# Fitting a nanobody to a helix-turn-helix regulator

A surface that mixes charged side chains, hydrophobic patches and exposed backbone poses a chemical problem. A binder must cover the nonpolar parts while replacing the water it strips from the polar ones. Our example is a helix-turn-helix transcriptional regulator from the Burkholderia cepacia complex, and the binder is a nanobody. All structures and effects described here come from computation, not from experiment.

Target sequence: MRTSVQSPPAKPAPLKLYRIAEVARMLGVCRATVYNLVRDDRLTLVKIGRRASGITAASVEALVTNRSVE

Starting nanobody: QVQLVESGGGSAQPGGSLRLSCAVSGSIDNLDSMGWFRQAPGKQRELVARIRKEGGSTNYADSVKGRFTISRDNGWNTVYLQSNSLKPEDSAVYYCNVLLPEPDGPGLESYWGQGTQVTVSS

Structure prediction before any mutation:
């Protein structure tokens, strides 16, 4: 039995966002601290919909790598 | 709701200048701050500058310090980015951002404009 080769149409890369509570768990901090990191531009907040927001995965990765890329 | 419209993007030669504007409409009575971000192809969106309503303090990315100046009108209806001594590395889509605190809590709302392209020839 041969494994099918998938040839689906190209799809746009999914936007990687985390919910505020998820970021708080990942960083081991409270939600208020997550929002303070947004105010300090250490995390980037975007709207998911009319009533929901998320933090970009790229900003979480940048925060936790402990490395300056300048 | 809050709407943001950027303008002033375009092409420049190295060493040139552009002035970006972001018109802000809607309910901003509890405004926390306004800022500019940029995103070049293949890179993440990065802070360029932010100005806070309380205290008026500013913050700049190291890559633009001394060259870019963020400012606003008295009513906080427009935020500006004066971009001097432009380099090819400054080429990106520039986004206006507004942060508003949610009532009675630590939450924030973040609003973004559609972006305006800045291209500095290499």
């Amino acid at each position: 039995m041969r494994t099918s080769v998938q040839s689906p149409p190209a799809k746009p890369a999914p936007l990687k966002l985390y919910r505020i509570a998820e970021v708080a768990r990942m960083l081991g901090v409270c939600r208020a601290t997550v929002y303070n990191l947004v105010r300090d531009d250490r995390l980037t907040l975007v709207k998911i919909g009319r009533r929901a927001s998320g933090i970009t995965a790229a900003s979480v990765e940048a925060l936790v790598t402990n490395r300056s890329v300048e | 709701q809050v709407q943001l419209v950027e303008s002033g993007g375009g092409s420049a030669q190295p060493g040139g200048s552009l002035r970006l504007s972001c018109a802000v409409s809607g309910s901003i009575d509890n405004l926390d701050s306004m800022g500019w971000f940029r995103q070049a192809p293949g890179k993440q969106r990065e802070l360029v500058a932010r100005i806070r309503k309380e205290g008026g303090s500013t913050n700049y990315a190291d890559s633009v310090k001394g060259r870019f100046t963020i400012s606003r009108d008295n009513g906080w209806n427009t935020v500006y980015l004066q971009s001097n001594s432009l380099k090819p590395e400054d080429s990106a889509v520039y986004y206006c951002n507004v942060l508003l605190p949610e009532p009675d809590g630590p939450g924030l709302e973040s609003y973004w404009g559609q972006g305006t392209q800045v291209t500095v020839s290499s």

Numbering runs sequentially along each chain and follows no antibody scheme.

In the starting model, binder D32 in CDR1 pairs with target R39, while R50 and R52 in CDR2 pair with target D41 and D40. In CDR3, L99 and L108 cover a target helix around V38, and S110 and Y111 lie along a target strand, joined by framework W112. Each design modifies the current lead, which at first is this starting nanobody.

## CDR2 and the acidic patch

R50M+P101L+G107Q is predicted to weaken binding greatly, and the lead stays. Binder R50 packs against target D41 and forms a salt bridge with it, whereas P101 has no steady contact and G107 only grazes target Y35. Methionine keeps a long side chain but drops the charge, a plausible cost. The variant has no reliable docked pose, however, so its contacts cannot tell us which substitution matters.

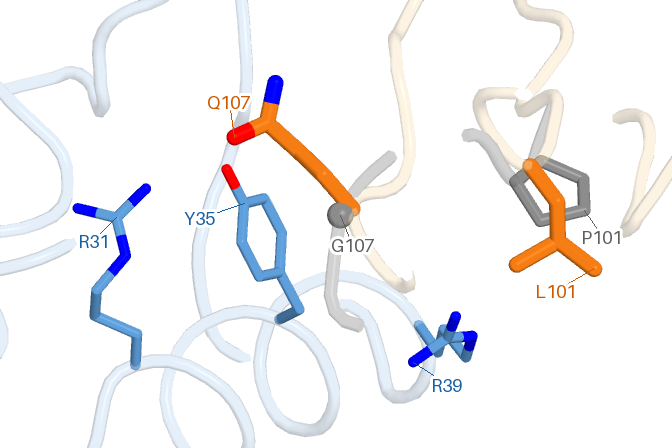
G107Q and P101L near target R31, Y35 and R39, with old side chains gray, new ones orange and target residues blue. In every panel, a dashed line is a polar contact in that particular model; a bond that most other predictions lack is treated as absent in the text.

R52M+L108R brings a large predicted loss and is set aside. In the lead, binder R52 forms a salt bridge with target D40 and a hydrogen bond to the backbone of target R39; methionine's side chain can make neither. Binder L108 rests on target Y35, V38 and R39, where an arginine would put positive charge beside positive charge. Either change could explain why no convincing complex emerges.

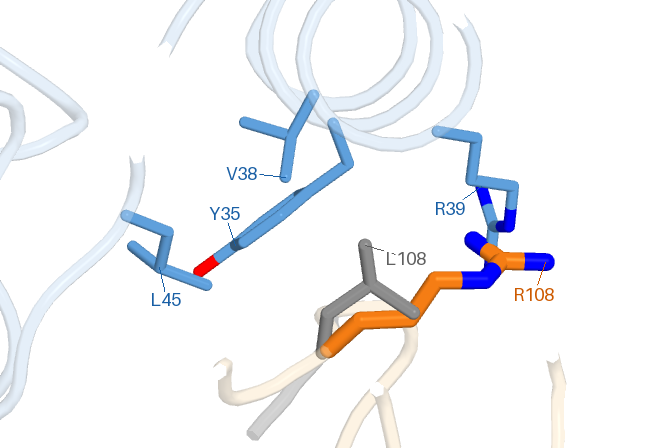
L108R beside target Y35, V38, R39 and L45.

## CDR1, CDR3 and the helix face

With D32G+P106I, the modelled interaction gets much weaker, so neither substitution is kept. Glycine removes the binder carboxylate that pairs with target R39 and may also loosen CDR1. Isoleucine replaces a proline that only brushes target Y35 and R39. The pose is uncertain, and the two effects cannot be separated.

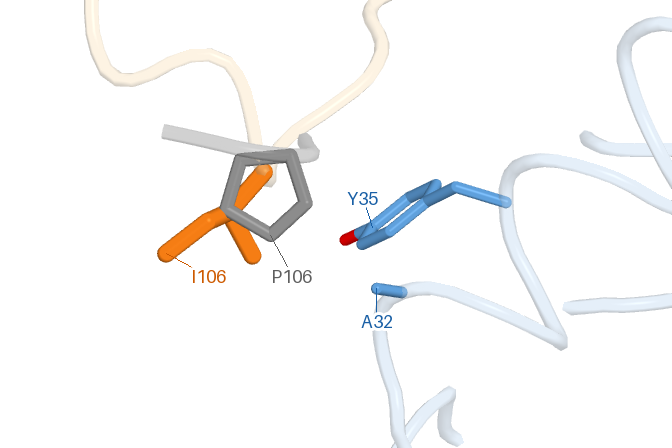
P106I near target A32 and Y35.

D32N+L108I is predicted to bind far more weakly and is dropped. Asparagine resembles binder D32 in shape but offers target R39 no charge. Isoleucine is as hydrophobic as L108 but distributes its bulk differently against the target helix. Both changes look conservative, yet the model finds no dependable way to dock the variant.

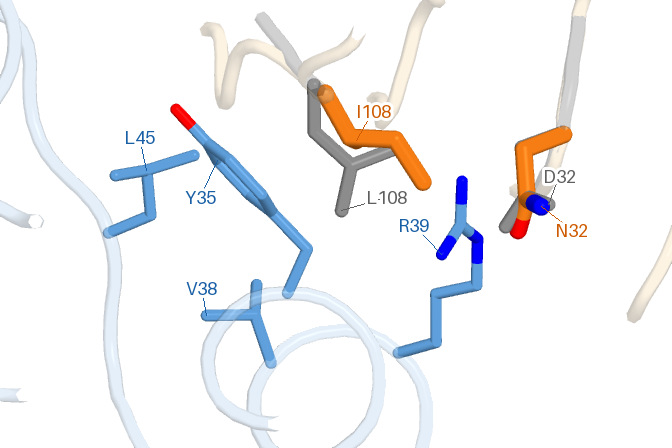
L108I and D32N, with target Y35, V38, R39 and L45.

P106I+L108V is predicted to strengthen binding and becomes the current lead. Binder I106 now packs on target A32, and its backbone hydrogen-bonds to target R39. Unlike proline, isoleucine has a backbone NH and no ring restraining the chain, which may let the loop settle differently. The smaller V108 still touches target Y35 and R39 but gives up V38.

The salt bridge from binder D32 to target R39 disappears, so it is evidently dispensable here. Notice also that P106I appears in both a loss and a gain: a substitution's companions matter.

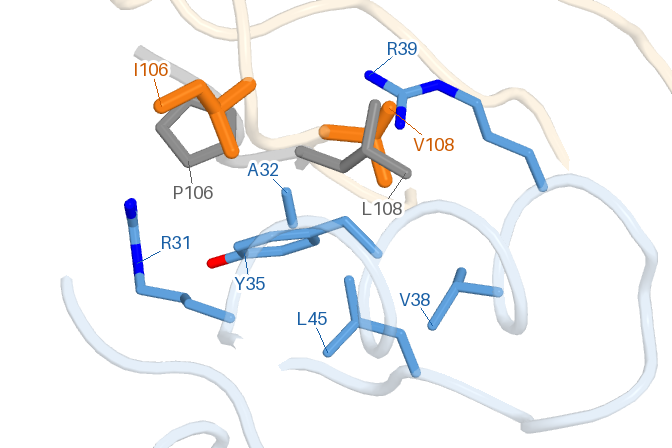
L108V and P106I against target A32, Y35, V38 and R39.

## The CDR2 arginines and the strand edge

R52P+Y111L is predicted to diminish binding sharply, leaving the lead unchanged. Proline cannot reproduce binder R52's salt bridge to target D40 or its hydrogen bond to the backbone of target R39, and it may distort CDR2. Leucine replaces the ring of binder Y111, which lies against target K47. No trustworthy pose shows which matters more.

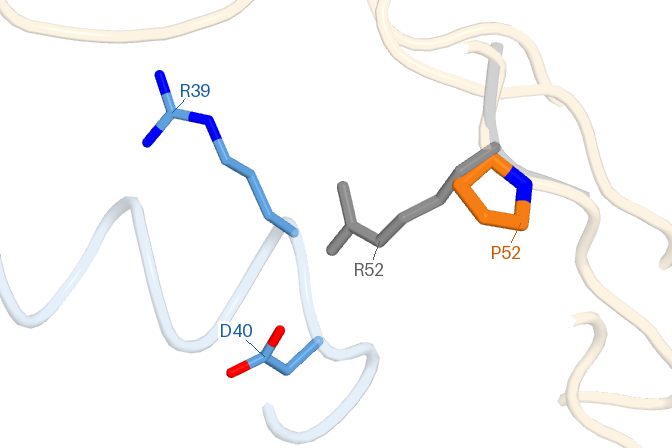
R52P beside target R39 and D40.

For I106Q+Y111N the result is a large predicted loss, and the pair is discarded. Binder I106 packs on target A32 and Y111 on target K47, and both become polar amides. Glutamine could in principle keep the backbone hydrogen bond to target R39, so lost nonpolar packing is a reasonable guess, although the variant's placement is unresolved.

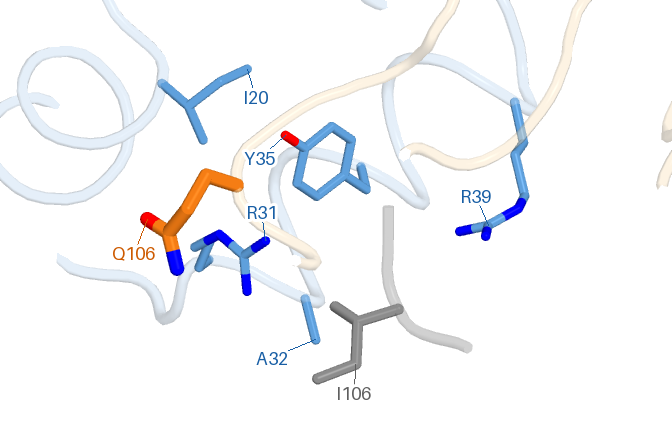
I106Q among target I20, R31, A32, Y35 and R39.

R50H+Y111E is predicted to bind much more weakly and goes no further. Histidine is shorter than binder R50 and mostly neutral, making it a poor substitute opposite target D41. Glutamate at binder position 111 might seem a natural partner for target K47, but the existing contact is packing, and much of a lysine is hydrocarbon. No credible complex supports the new charge pair.

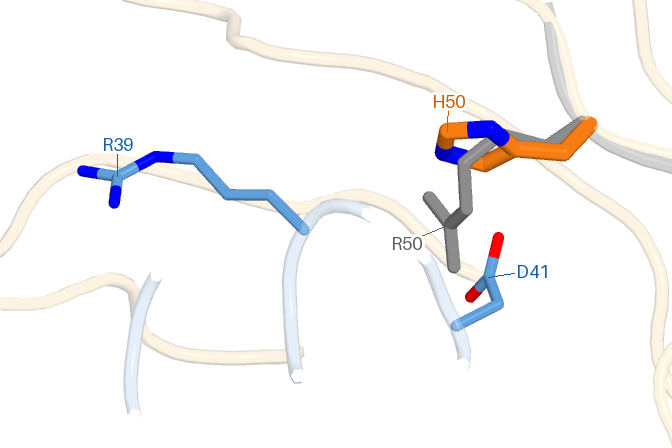
R50H near target R39 and D41.

Under R50G+S110A+Y111D, the modelled interaction gets far weaker, and the lead holds. Glycine removes the side chain facing target D41, and aspartate replaces the ring on target K47. Alanine strips the hydroxyl from binder S110, which packs on target L45 and hydrogen-bonds to its backbone. With so much altered and no settled pose, the loss cannot be apportioned.

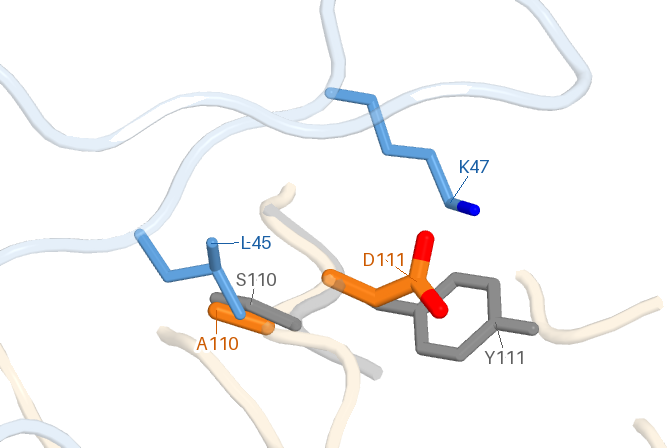
S110A and Y111D beside target L45 and K47.

R52D+D104Q+E109S is predicted to weaken binding severely and is not retained. Binder D104 has no lasting target contact, and E109 only skims target K47. The likeliest culprit is therefore R52D, which turns a salt bridge with target D40 into a meeting of like charges. This remains an inference, since the variant does not dock reliably.

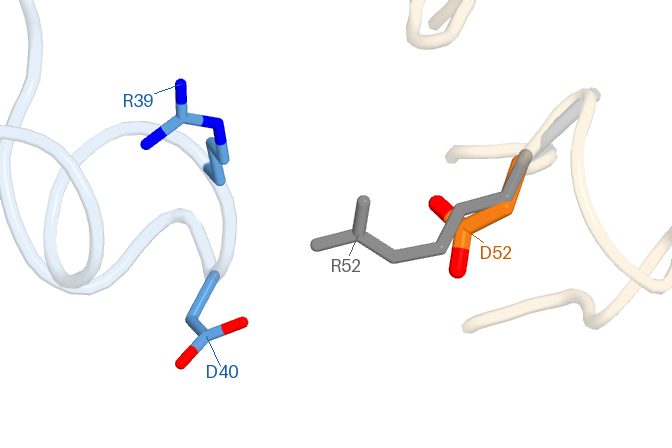
R52D next to target R39 and D40.

I106F+S110G gives a steep predicted loss, so the lead is unchanged. Phenylalanine keeps binder position 106 hydrophobic, but its rigid ring may not fit where isoleucine meets target A32. Glycine removes the serine side chain beside target L45 and makes the binder backbone more flexible. The model leaves the binding geometry in doubt.

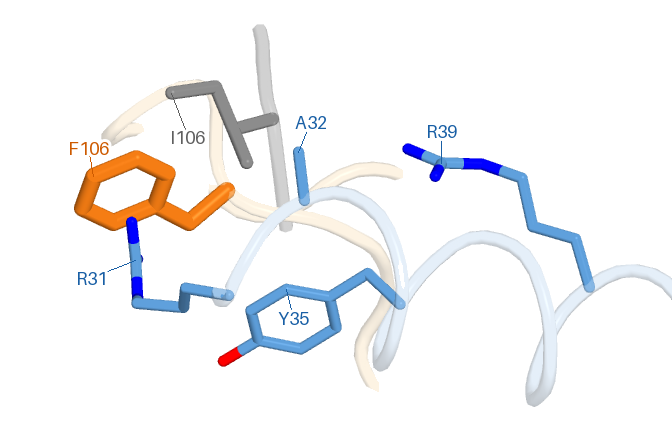
I106F near target R31, A32, Y35 and R39.

## The periphery and the rim of the helix

S57A+L100I is predicted to boost binding and is carried forward as the current lead. Neither binder position, one in CDR2 and one in CDR3, touches the target steadily before or after. Elsewhere, the salt bridge between binder D32 and target R39 returns. A subtle shift in loop shape is possible, but contacts at the substituted positions do not explain the gain.

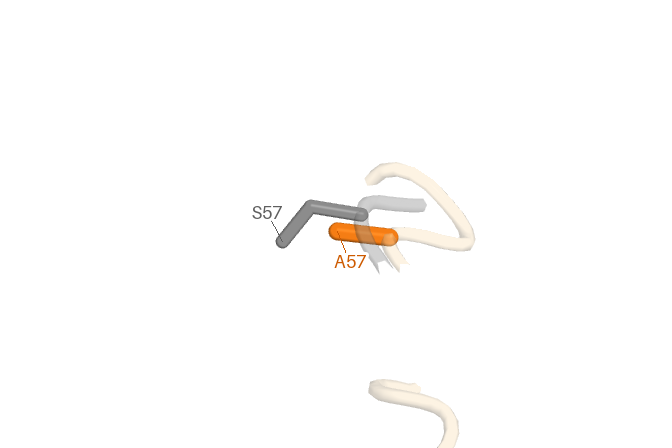
S57A, with no target residue close enough to be drawn.

R50F+L99I is predicted to diminish binding greatly and is left behind. Phenylalanine offers packing surface but no charge for target D41. Isoleucine moves the branch point of binder L99, which rests on target V38, and could disturb that fit. Without a dependable pose, both explanations stay open.

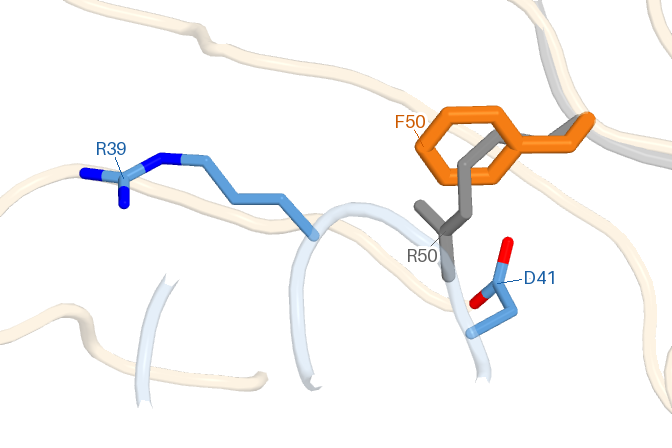
R50F beside target R39 and D41.

D32H+P101D+S110T is predicted to bind more tightly and takes over as the current lead. Binder H32 packs on target R39 in place of the old salt bridge, while D101, at a position that had no steady contact, now supplies one. The negative partner for that arginine has in effect moved from CDR1 to CDR3.

Binder T110 keeps the hydrogen bond to the backbone of target L45 and extends its packing from L45 to V46, as suits a serine with an added methyl group. Meanwhile, binder V108 trades target R39 for V38, and binder R52 loses its hydrogen bond to the backbone of target R39. The gain belongs to the set as a whole.

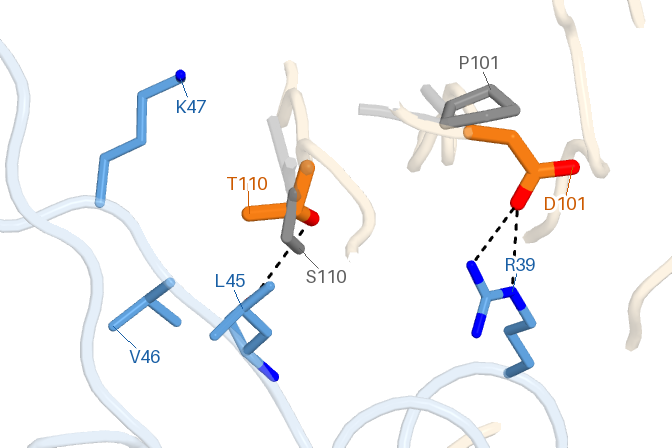
S110T and P101D with target R39, L45, V46 and K47.

## The CDR3 glycines and their neighbours

With R50N+G107H, the modelled interaction becomes much weaker, and the lead remains. Asparagine is too short and too neutral to mimic binder R50 at target D41. In the lead, the backbone of binder G107 now hydrogen-bonds to target R39, and adding a side chain might disrupt that close approach. The variant cannot be placed with any certainty.

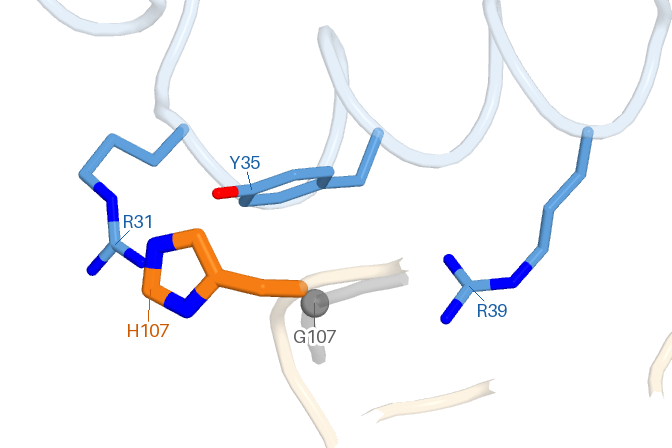
G107H near target R31, Y35 and R39.

R50F+V108I+Y111H produces a large predicted loss and is not adopted. The charge opposite target D41 is again removed, isoleucine enlarges the binder valine packed on target Y35 and V38, and histidine offers target K47 a smaller, more polar ring. No firm pose results. Isoleucine at position 108 has now appeared in two losses, but never alone.

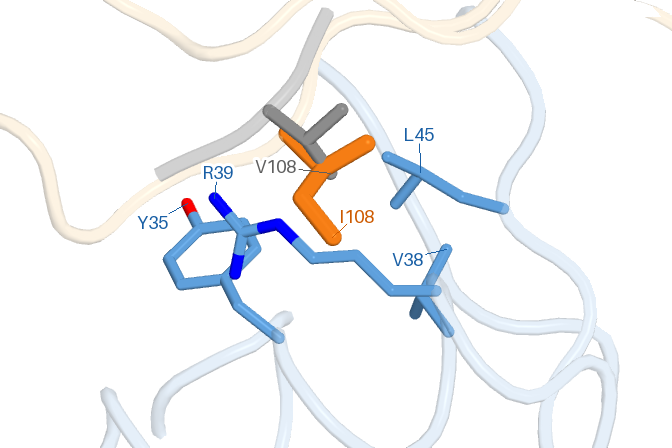
V108I against target Y35, V38, R39 and L45.

G105Y+T110V is predicted to bind far more weakly, so the lead is kept. Valine has nearly the shape of binder T110 but lacks the hydroxyl that probably bonds to the backbone of target L45. Tyrosine adds considerable bulk at binder G105, which only grazes target R39. Either could account for the poorly defined complex.

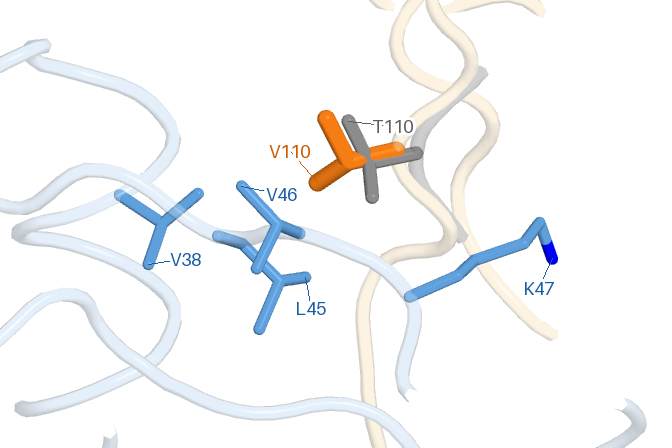
T110V beside target V38, L45, V46 and K47.

R52N+G105V+Y111Q is predicted to weaken binding drastically and is rejected. Asparagine gives up the salt bridge to target D40, glutamine removes the ring on target K47, and valine restricts a flexible binder glycine near target R39. The docking is too uncertain to single out a cause.

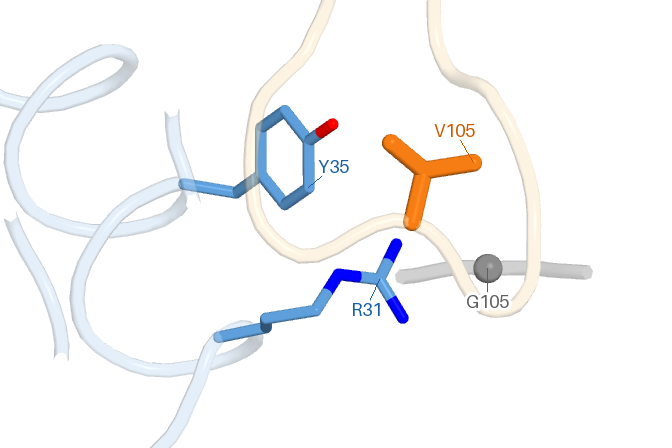
G105V near target R31 and Y35.

## The interface as a whole

The best design overall carries D32H+S57A+L100I+P101D+P106I+L108V+S110T. It is predicted to bind far more tightly than the starting nanobody, and its interface is modelled with confidence.

Final nanobody: QVQLVESGGGSAQPGGSLRLSCAVSGSIDNLHSMGWFRQAPGKQRELVARIRKEGGATNYADSVKGRFTISRDNGWNTVYLQSNSLKPEDSAVYYCNVLIDEPDGIGVETYWGQGTQVTVSS

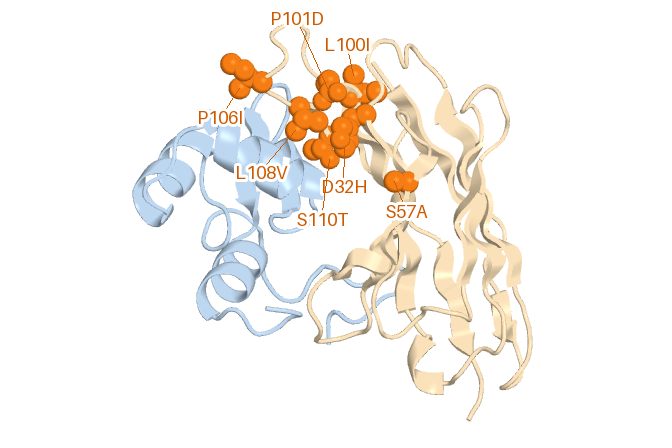
The whole final complex, with the target pale blue, the binder pale orange and side chains that differ from the start as orange spheres.

Because every design changes several residues, the lessons are patterns and not isolated effects. At the acidic patch, the predictions favor arginines at binder positions 50 and 52, paired with target D41 and D40. Every design replacing either one shows a large predicted loss. Target R39 is best served in these models by binder D101, with H32 packing alongside and backbone hydrogen bonds from I106 and G107.

On the helix, the predictions favor aliphatic side chains of the right shape: binder L99 on target V38, I106 on target A32, and V108 on target Y35 and V38. Along the strand, they favor a small hydroxyl-bearing residue at binder position 110, threonine in the best design, and tyrosine at 111 against target K47. Framework W112, never varied, packs on target T44 and V46 and hydrogen-bonds to the backbone of target L45. Binder Q44 and L47, also untested, cover target A58 and D41.

The models counsel against neutralizing or reversing the CDR2 charges, removing the hydroxyl at binder position 110, replacing Y111, adding side chains at G105 or G107, and assuming that one hydrophobic residue can stand in for another.